# Side-chain swaps in an antibody Fv against an acylphosphatase

The target was an acylphosphatase from Verrucomicrobiota: MKKRLRAIYSGRVQGVGFRATVARLARHFPLEGAIWNRRDGRVELVVEGEQSAIAGLLDAIRDTHLAPWIDSVDVLWEEPTNQLRGFSISWEEDLHSGC

The starting binder was an Fv with a heavy chain (HC) and a light chain (LC): VH: EVQLQESGPSLVKPSQTLSLTCSVTGDSSNIPEWSWIRKFPGNKLEYMGYIHSNGNTNYHPSLKSRISITRDTSKNQHYLQLSSVTTEDTATYYCANPLLGYWGEGTLVTVSA VL: DIVLTQSPATLSVTPGDSVSLSCRASQSVSSDLHWYQQKSHESPRLLIKYVKVLESGIPSRFSGSGSGTDFTLSINSVETEDFGMYFCQQDYGDLDTFGGGTKLEIK

The two are predicted to dock like this:
Amino acid sequence: MKKRLRAIYSGRVQGVGFRATVARLARHFPLEGAIWNRRDGRVELVVEGEQSAIAGLLDAIRDTHLAPWIDSVDVLWEEPTNQLRGFSISWEEDLHSGC
Amino acid sequence: EVQLQESGPSLVKPSQTLSLTCSVTGDSSNIPEWSWIRKFPGNKLEYMGYIHSNGNTNYHPSLKSRISITRDTSKNQHYLQLSSVTTEDTATYYCANPLLGYWGEGTLVTVSA
Amino acid sequence: DIVLTQSPATLSVTPGDSVSLSCRASQSVSSDLHWYQQKSHESPRLLIKYVKVLESGIPSRFSGSGSGTDFTLSINSVETEDFGMYFCQQDYGDLDTFGGGTKLEIK
């Protein structure tokens, strides 16, 4: 059954290749999603797919060389939108946090 | 158990389009992507590209103008098309998910006048 | 493109010898480096993923080490079934690449 997860990463997570690292990891899971920088210095990830695949991605992120730079992760499970296509890094400045 | 099988012509003439099919059997629902990889005479491997379950594709830059990787999820098949072939495209072609350890048997394609 | 350079190109050994195969990347691939074996007339076989994680069914005489740009595949006490080609592969960059291979052959 398809699930949706929103994860917001706090710490030294911008300007260190974090988004690119997560995108490379996501390639190995059957997921759709997007990741982008927030104005408040955090990084926001949304993914849709099977719960086991989503959990696998989160575990893979925790196992990276960047894990020591992550102070905390806020996780919210949501209803799937089925509107995500592929996995992308957003280029847009996100002025509407969480929108 | 997941199994992969390549099929297609073993001989293709220069300037033609090489078309190969990868047929996947077994439960592939958790497999995120399918790659095409070729081995040249002299034992050199080239990663040609992949198609992801989410629809993304990625291709070797030197092949980008000639390559297309597509799929038919209803048939559980993936396809390689390589246009304008030359004798330098003679190779054994594999469909694979290398990191999960799935490889087809490979199919030798010879490009010859 | 991230170029992976494997050395030596050919390594001739007697069964029982221990050997190390080198793979050097043109730029850092972090830990996204994997090792494959290919014997004559067979498809490649995944040995080690993420530098040092041994694939299920692979004998413990195989091990991997390294990080960044320098990586090593080690075979402790080579057996006759180990002769063949060995390739490293990275999936860190925009495009996966393979190394040029090392042929492990009987002396």

Numbering runs sequentially along each chain, and binder residues are marked HC or LC. Every structure and outcome here was computed by structure prediction, not measured in an assay.

The site centred on a target helix bearing Arg24, Arg27 and His28, and the loop after it. Target Arg27 formed salt bridges with HC Glu33 and LC Asp96, hydrogen-bonded to HC Tyr47 and lay against HC Tyr50. Target His28 hydrogen-bonded to LC Asp91 and rested on HC Leu99 and HC Pro32, while target Arg24 met LC Tyr92. HC His52 and HC Asn54 made hydrogen bonds to the target's backbone.

Each round was built on, and compared with, the best design so far, called the baseline.

## Round 1: HC N54R

If HC N54R was made, the Fv was predicted to bind worse. HC Asn54, in CDR-H2, had hydrogen-bonded to the backbone of target Leu31 and nestled against Gly86. With arginine there, no reliable pose emerged. The longer side chain may have been hard to accommodate in this version of the loop, and the baseline stood.

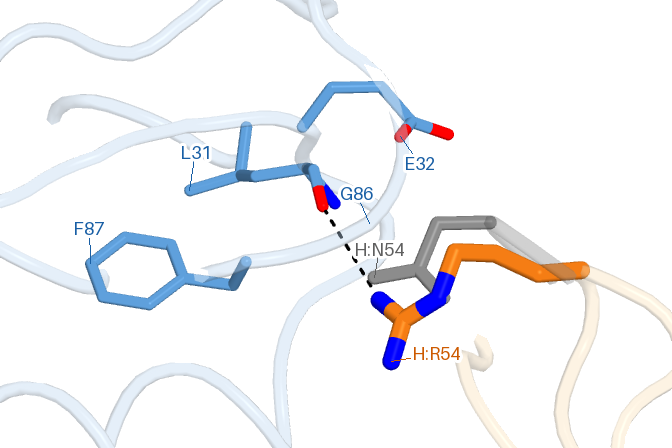
HC N54R, with the old side chain in gray, the new one in orange and target Leu31, Glu32, Gly86 and Phe87 in blue. The close-ups each come from a single predicted structure, whose polar contacts are dashed; the description keeps to bonds found in a majority of the models.

## Round 2: HC S53F

In silico, HC S53F raised affinity for the target. HC Ser53 had only grazed target Pro30, whereas phenylalanine lay across Pro30, Leu31 and Glu32. Aromatic rings pack well on proline, which probably contributed to the gain.

The effects spread further: HC His52 lost its contacts with target Arg27 and Phe29, and LC Tyr50 settled onto target Leu25. This variant became the baseline.

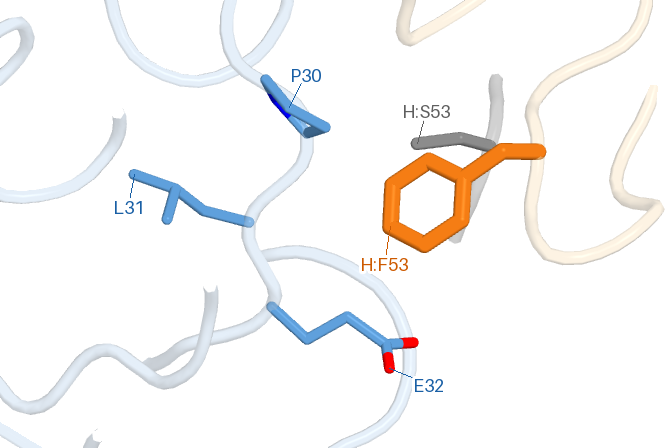
HC S53F beside target Pro30, Leu31 and Glu32.

## Round 3: LC Y50F

Under LC Y50F, the modelled interaction was strongly disfavoured. The swap removed only the hydroxyl from the CDR-L2 tyrosine resting on target Leu25, yet the complex could no longer be placed with confidence. No hydrogen bond to the target had been seen for that hydroxyl, so the contacts left the loss unexplained. Tyrosine stayed.

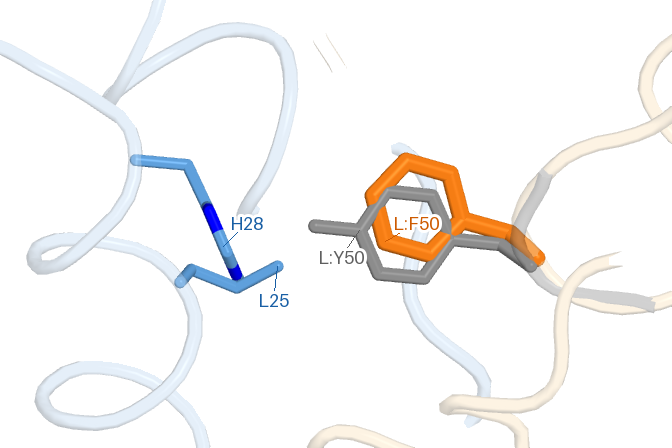
LC Y50F overlaid on the baseline pose, near target Leu25 and His28.

## Round 4: LC Y50T

All told, the LC Y50T variant was predicted to bind far more weakly, and it was dropped. Threonine offered a hydroxyl, but on a short, branched side chain unlikely to cover target Leu25 as the ring had. Its pose was uncertain.

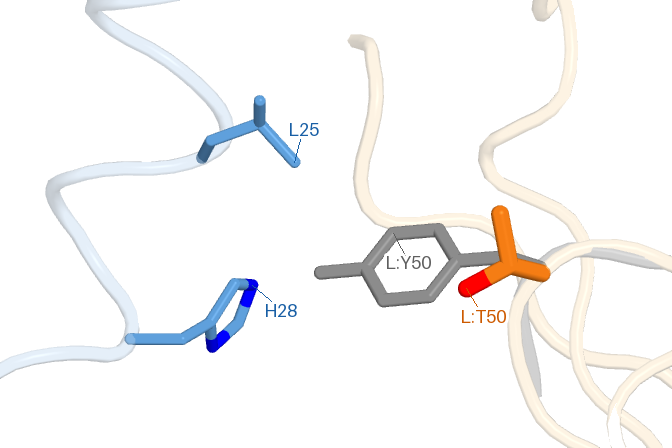
LC Y50T superimposed on the baseline pose, with target Leu25 and His28.

## Round 5: LC Y50D

LC Y50D seemed to diminish predicted affinity sharply. A small, charged aspartate is a poor partner for the hydrophobic target Leu25, and no dependable pose was found. Together, the three replacements suggested that this position needed the whole tyrosine, both ring and hydroxyl. The baseline was unchanged.

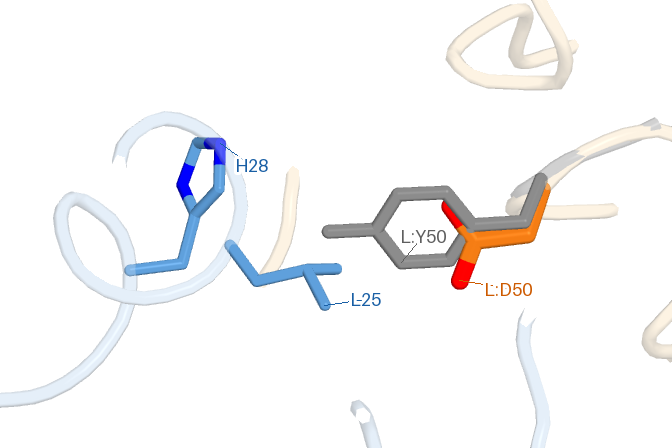
LC Y50D placed on the baseline pose, next to target Leu25 and His28.

## Round 6: HC E33S, F53L and N54S

With HC E33S, F53L and N54S installed, the Fv was a far inferior binder in the model, and the swaps were discarded. They removed the CDR-H1 salt bridge to target Arg27, replaced the ring on Pro30 with an aliphatic side chain, and shortened a residue that by then only brushed Glu32 and Gly86. The first two changes were plausible causes, but with an unresolved pose and simultaneous swaps, none could be singled out.

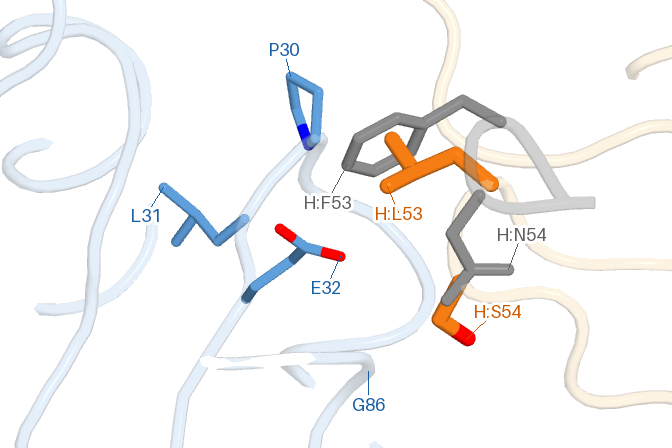
HC F53L and N54S, with target Pro30, Leu31, Glu32 and Gly86.

## Round 7: HC F53R

If HC Phe53 became arginine, binding was expected to be much worse. Target Glu32 was nearby, so a positive charge might have looked attractive, but no trustworthy pose resulted. A flexible, charged side chain presumably could not replace the ring's packing on target Pro30 and Leu31. Phenylalanine was kept.

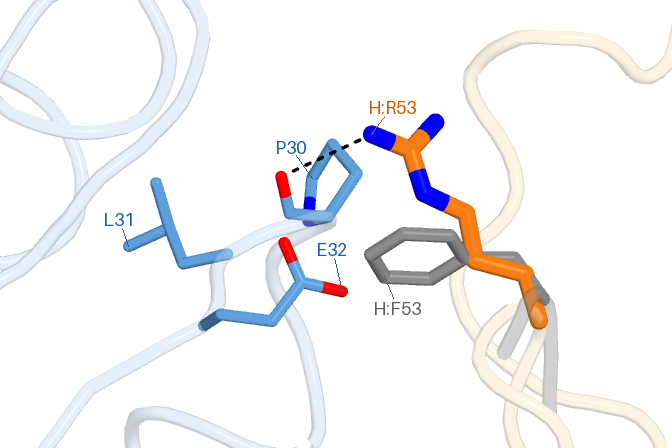
HC F53R near target Pro30, Leu31 and Glu32.

## Round 8: HC Y50L

In silico, HC Y50L lowered affinity greatly and left the pose in doubt. This CDR-H2 tyrosine had lain against target Arg27. An aromatic face can support arginine through stacking and cation–π attraction, which leucine cannot supply, so hydrophobicity alone was apparently insufficient. The swap was not carried forward.

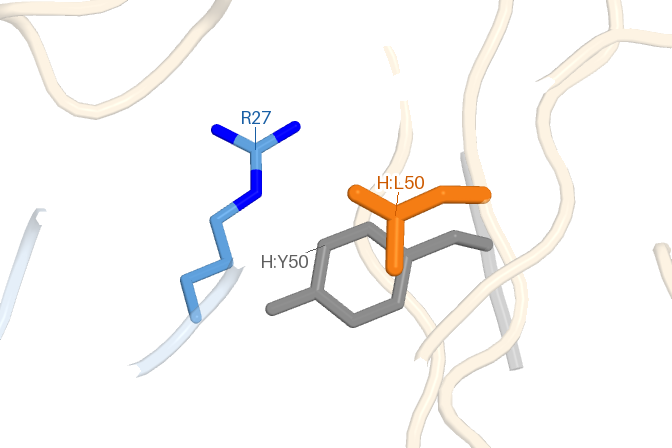
HC Y50L beside target Arg27.

## Round 9: HC F53H

Under HC F53H, the predicted interaction was disfavoured, though less severely than with arginine. Histidine kept a flat ring, but a smaller, more polar one, and gave no secure pose. This fitted the idea that the surface around target Pro30 preferred a nonpolar aromatic partner. The baseline held.

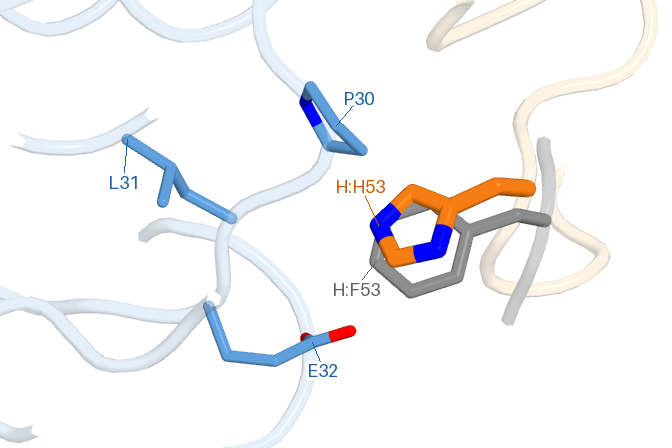
HC F53H with target Pro30, Leu31 and Glu32.

## Round 10: LC S30G

All told, the LC S30G variant bound far more weakly in the prediction and was set aside. LC Ser30, in CDR-L1, had made only glancing contact with target Arg24 and His65, too little to explain why the pose became unreliable. Glycine may have loosened the loop, since it allows more backbone conformations.

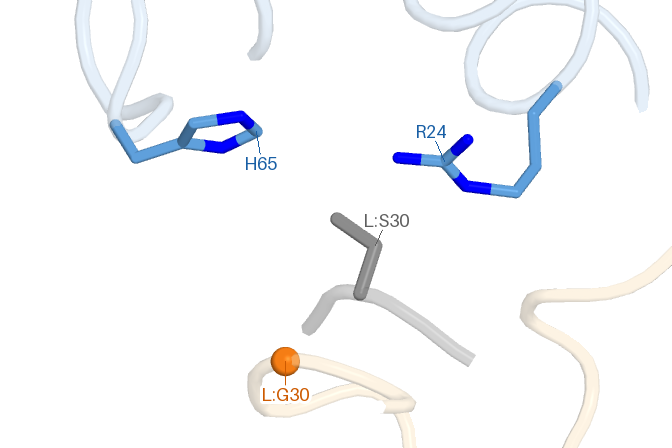
LC S30G near target Arg24 and His65.

## Round 11: HC N54R, HC L100Y and LC V53I

Together, HC N54R, HC L100Y and LC V53I seemed to enhance predicted affinity. Where asparagine had been only loosely engaged, HC Arg54 formed a salt bridge with target Glu32, hydrogen-bonded to the Leu31 backbone and packed against Glu32 and Gly86. Its neighbour HC Phe53 gave up its own packing on that glutamate.

Neither HC Leu100 nor LC Val53 had touched the target consistently. Now HC Tyr100, in CDR-H3, hydrogen-bonded to the backbone of target His28, and LC Ile53, in CDR-L2, just reached target Asp63.

All three swaps entered the baseline, with no way to divide the credit. HC N54R had fared worse alone in round 1, so it may have needed HC Phe53 or its companion swaps, or they may have outweighed its cost.

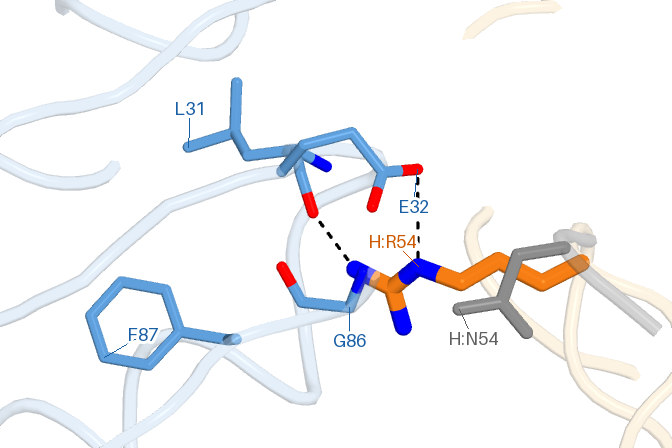
HC N54R with target Leu31, Glu32, Gly86 and Phe87.

## Round 12: HC F53N, LC D91Y and LC Y92K

With HC F53N, LC D91Y and LC Y92K installed, the Fv was computed to be a much poorer binder, with no convincing pose. The swaps took the ring off target Pro30, removed the aspartate that hydrogen-bonded to target His28, and replaced the tyrosine on target Arg24 with a like-charged lysine. Any of these could have contributed, and none was retained.

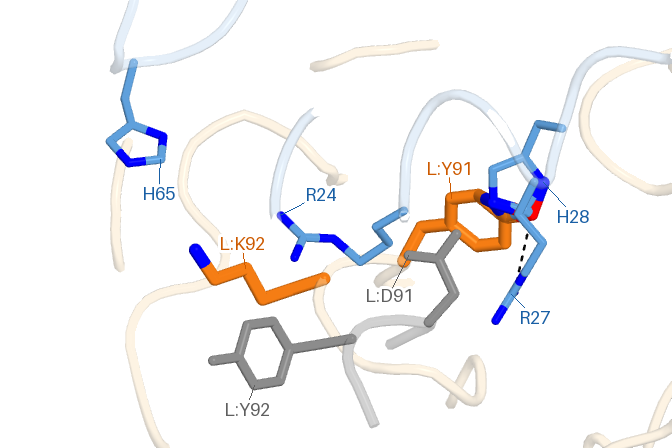
LC D91Y and Y92K, with target Arg24, Arg27, His28 and His65.

## Round 13: HC-facing CDR-L3 swap LC D96Y

If LC D96Y was made, the Fv was predicted to bind about equally well. The aspartate's salt bridge to target Arg27 gave way to faint tyrosine contacts with Arg27 and His28. That arginine also lost its salt bridge to HC Glu33, its hydrogen bond to HC Tyr47 and its packing on HC Tyr50.

In exchange, LC Ser30 hydrogen-bonded to target Arg24, while LC Asp91 packed on target His28 and gained a backbone hydrogen bond with Arg27. The new contacts apparently offset the lost ones. With no clear gain, the baseline kept its aspartate.

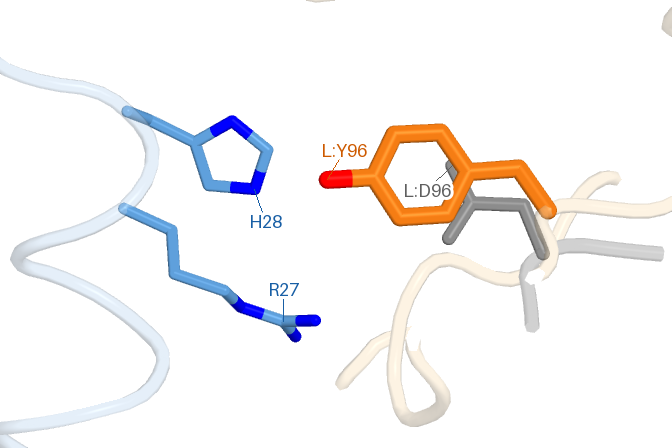
LC D96Y beside target Arg27 and His28.

## Round 14: HC L99Y

In silico, HC L99Y raised affinity, and the variant became the baseline. Both leucine and tyrosine at this CDR-H3 position packed on target His28, but the aromatic ring may have offered the imidazole a broader, flatter surface. LC Ile53 also came to rest more firmly on target Asp63, so some of the benefit may have been indirect.

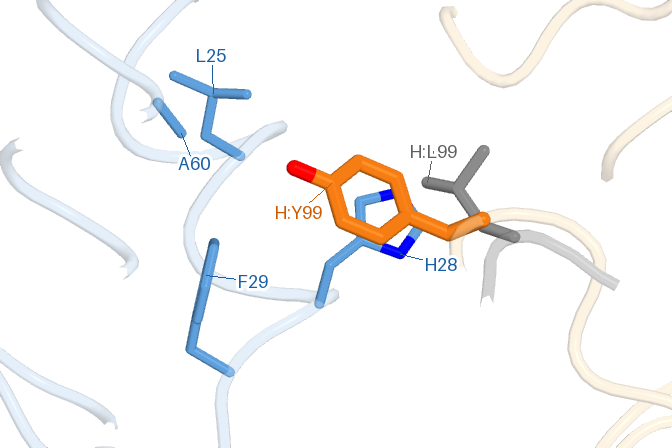
HC L99Y with target Leu25, His28, Phe29 and Ala60.

## Round 15: LC D91V

Under LC D91V, the computed interaction was heavily disfavoured. LC Asp91, in CDR-L3, had hydrogen-bonded to target His28. Valine's side chain cannot form that bond and only skimmed the histidine, which suggested that this position needed a polar partner for the imidazole. Aspartate stayed.

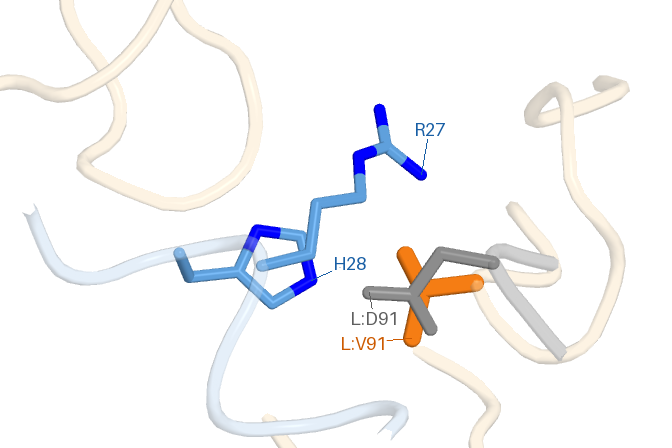
LC D91V near target Arg27 and His28.

## The final design

The best design overall came from round 14: VH: EVQLQESGPSLVKPSQTLSLTCSVTGDSSNIPEWSWIRKFPGNKLEYMGYIHFRGNTNYHPSLKSRISITRDTSKNQHYLQLSSVTTEDTATYYCANPYYGYWGEGTLVTVSA VL: DIVLTQSPATLSVTPGDSVSLSCRASQSVSSDLHWYQQKSHESPRLLIKYVKILESGIPSRFSGSGSGTDFTLSINSVETEDFGMYFCQQDYGDLDTFGGGTKLEIK

It carried HC S53F, N54R, L99Y and L100Y, together with LC V53I. It was predicted to bind far better than the start, through a confidently modelled interface. Among the unchanged residues, LC Asp32 formed a salt bridge with target Arg24, LC Ser31 rested on target His65, and HC Asn30 hydrogen-bonded to target Ser52 and packed on Ala53.

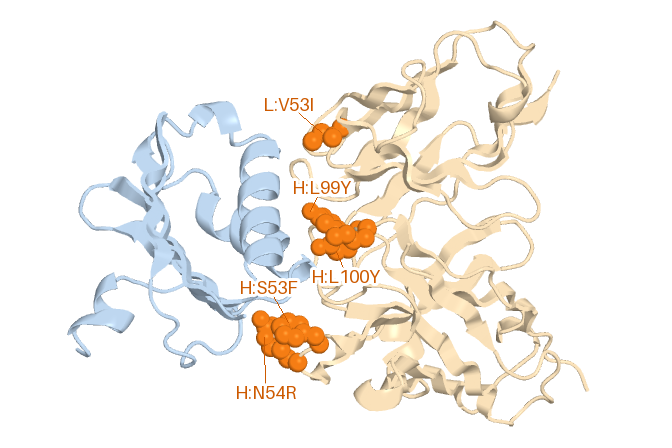
The final complex, with the target in pale blue, the binder in pale orange and side chains that differ from the start as orange spheres.

## What this target wants

The predictions favoured acidic and aromatic partners for the target's helix. Target Arg27 was held by HC Glu33, LC Asp96 and HC Tyr47 and Tyr50, although a rearranged interface tolerated tyrosine at LC 96. Target Arg24 paired with LC Asp32 and Tyr92. Target His28 did best with a hydrogen-bonding aspartate at LC 91 and tyrosine at HC 99, and target Leu25 with tyrosine specifically at LC 50.

Beyond the helix, the models favoured phenylalanine at HC 53, over target Pro30. Arginine at HC 54, reaching target Glu32, and tyrosine at HC 100, reaching the His28 backbone, were supported only as a set with LC Ile53.

The predictions argued against replacing either Tyr50, putting arginine or histidine at HC 53, making LC 91 nonpolar, or introducing glycine at LC 30.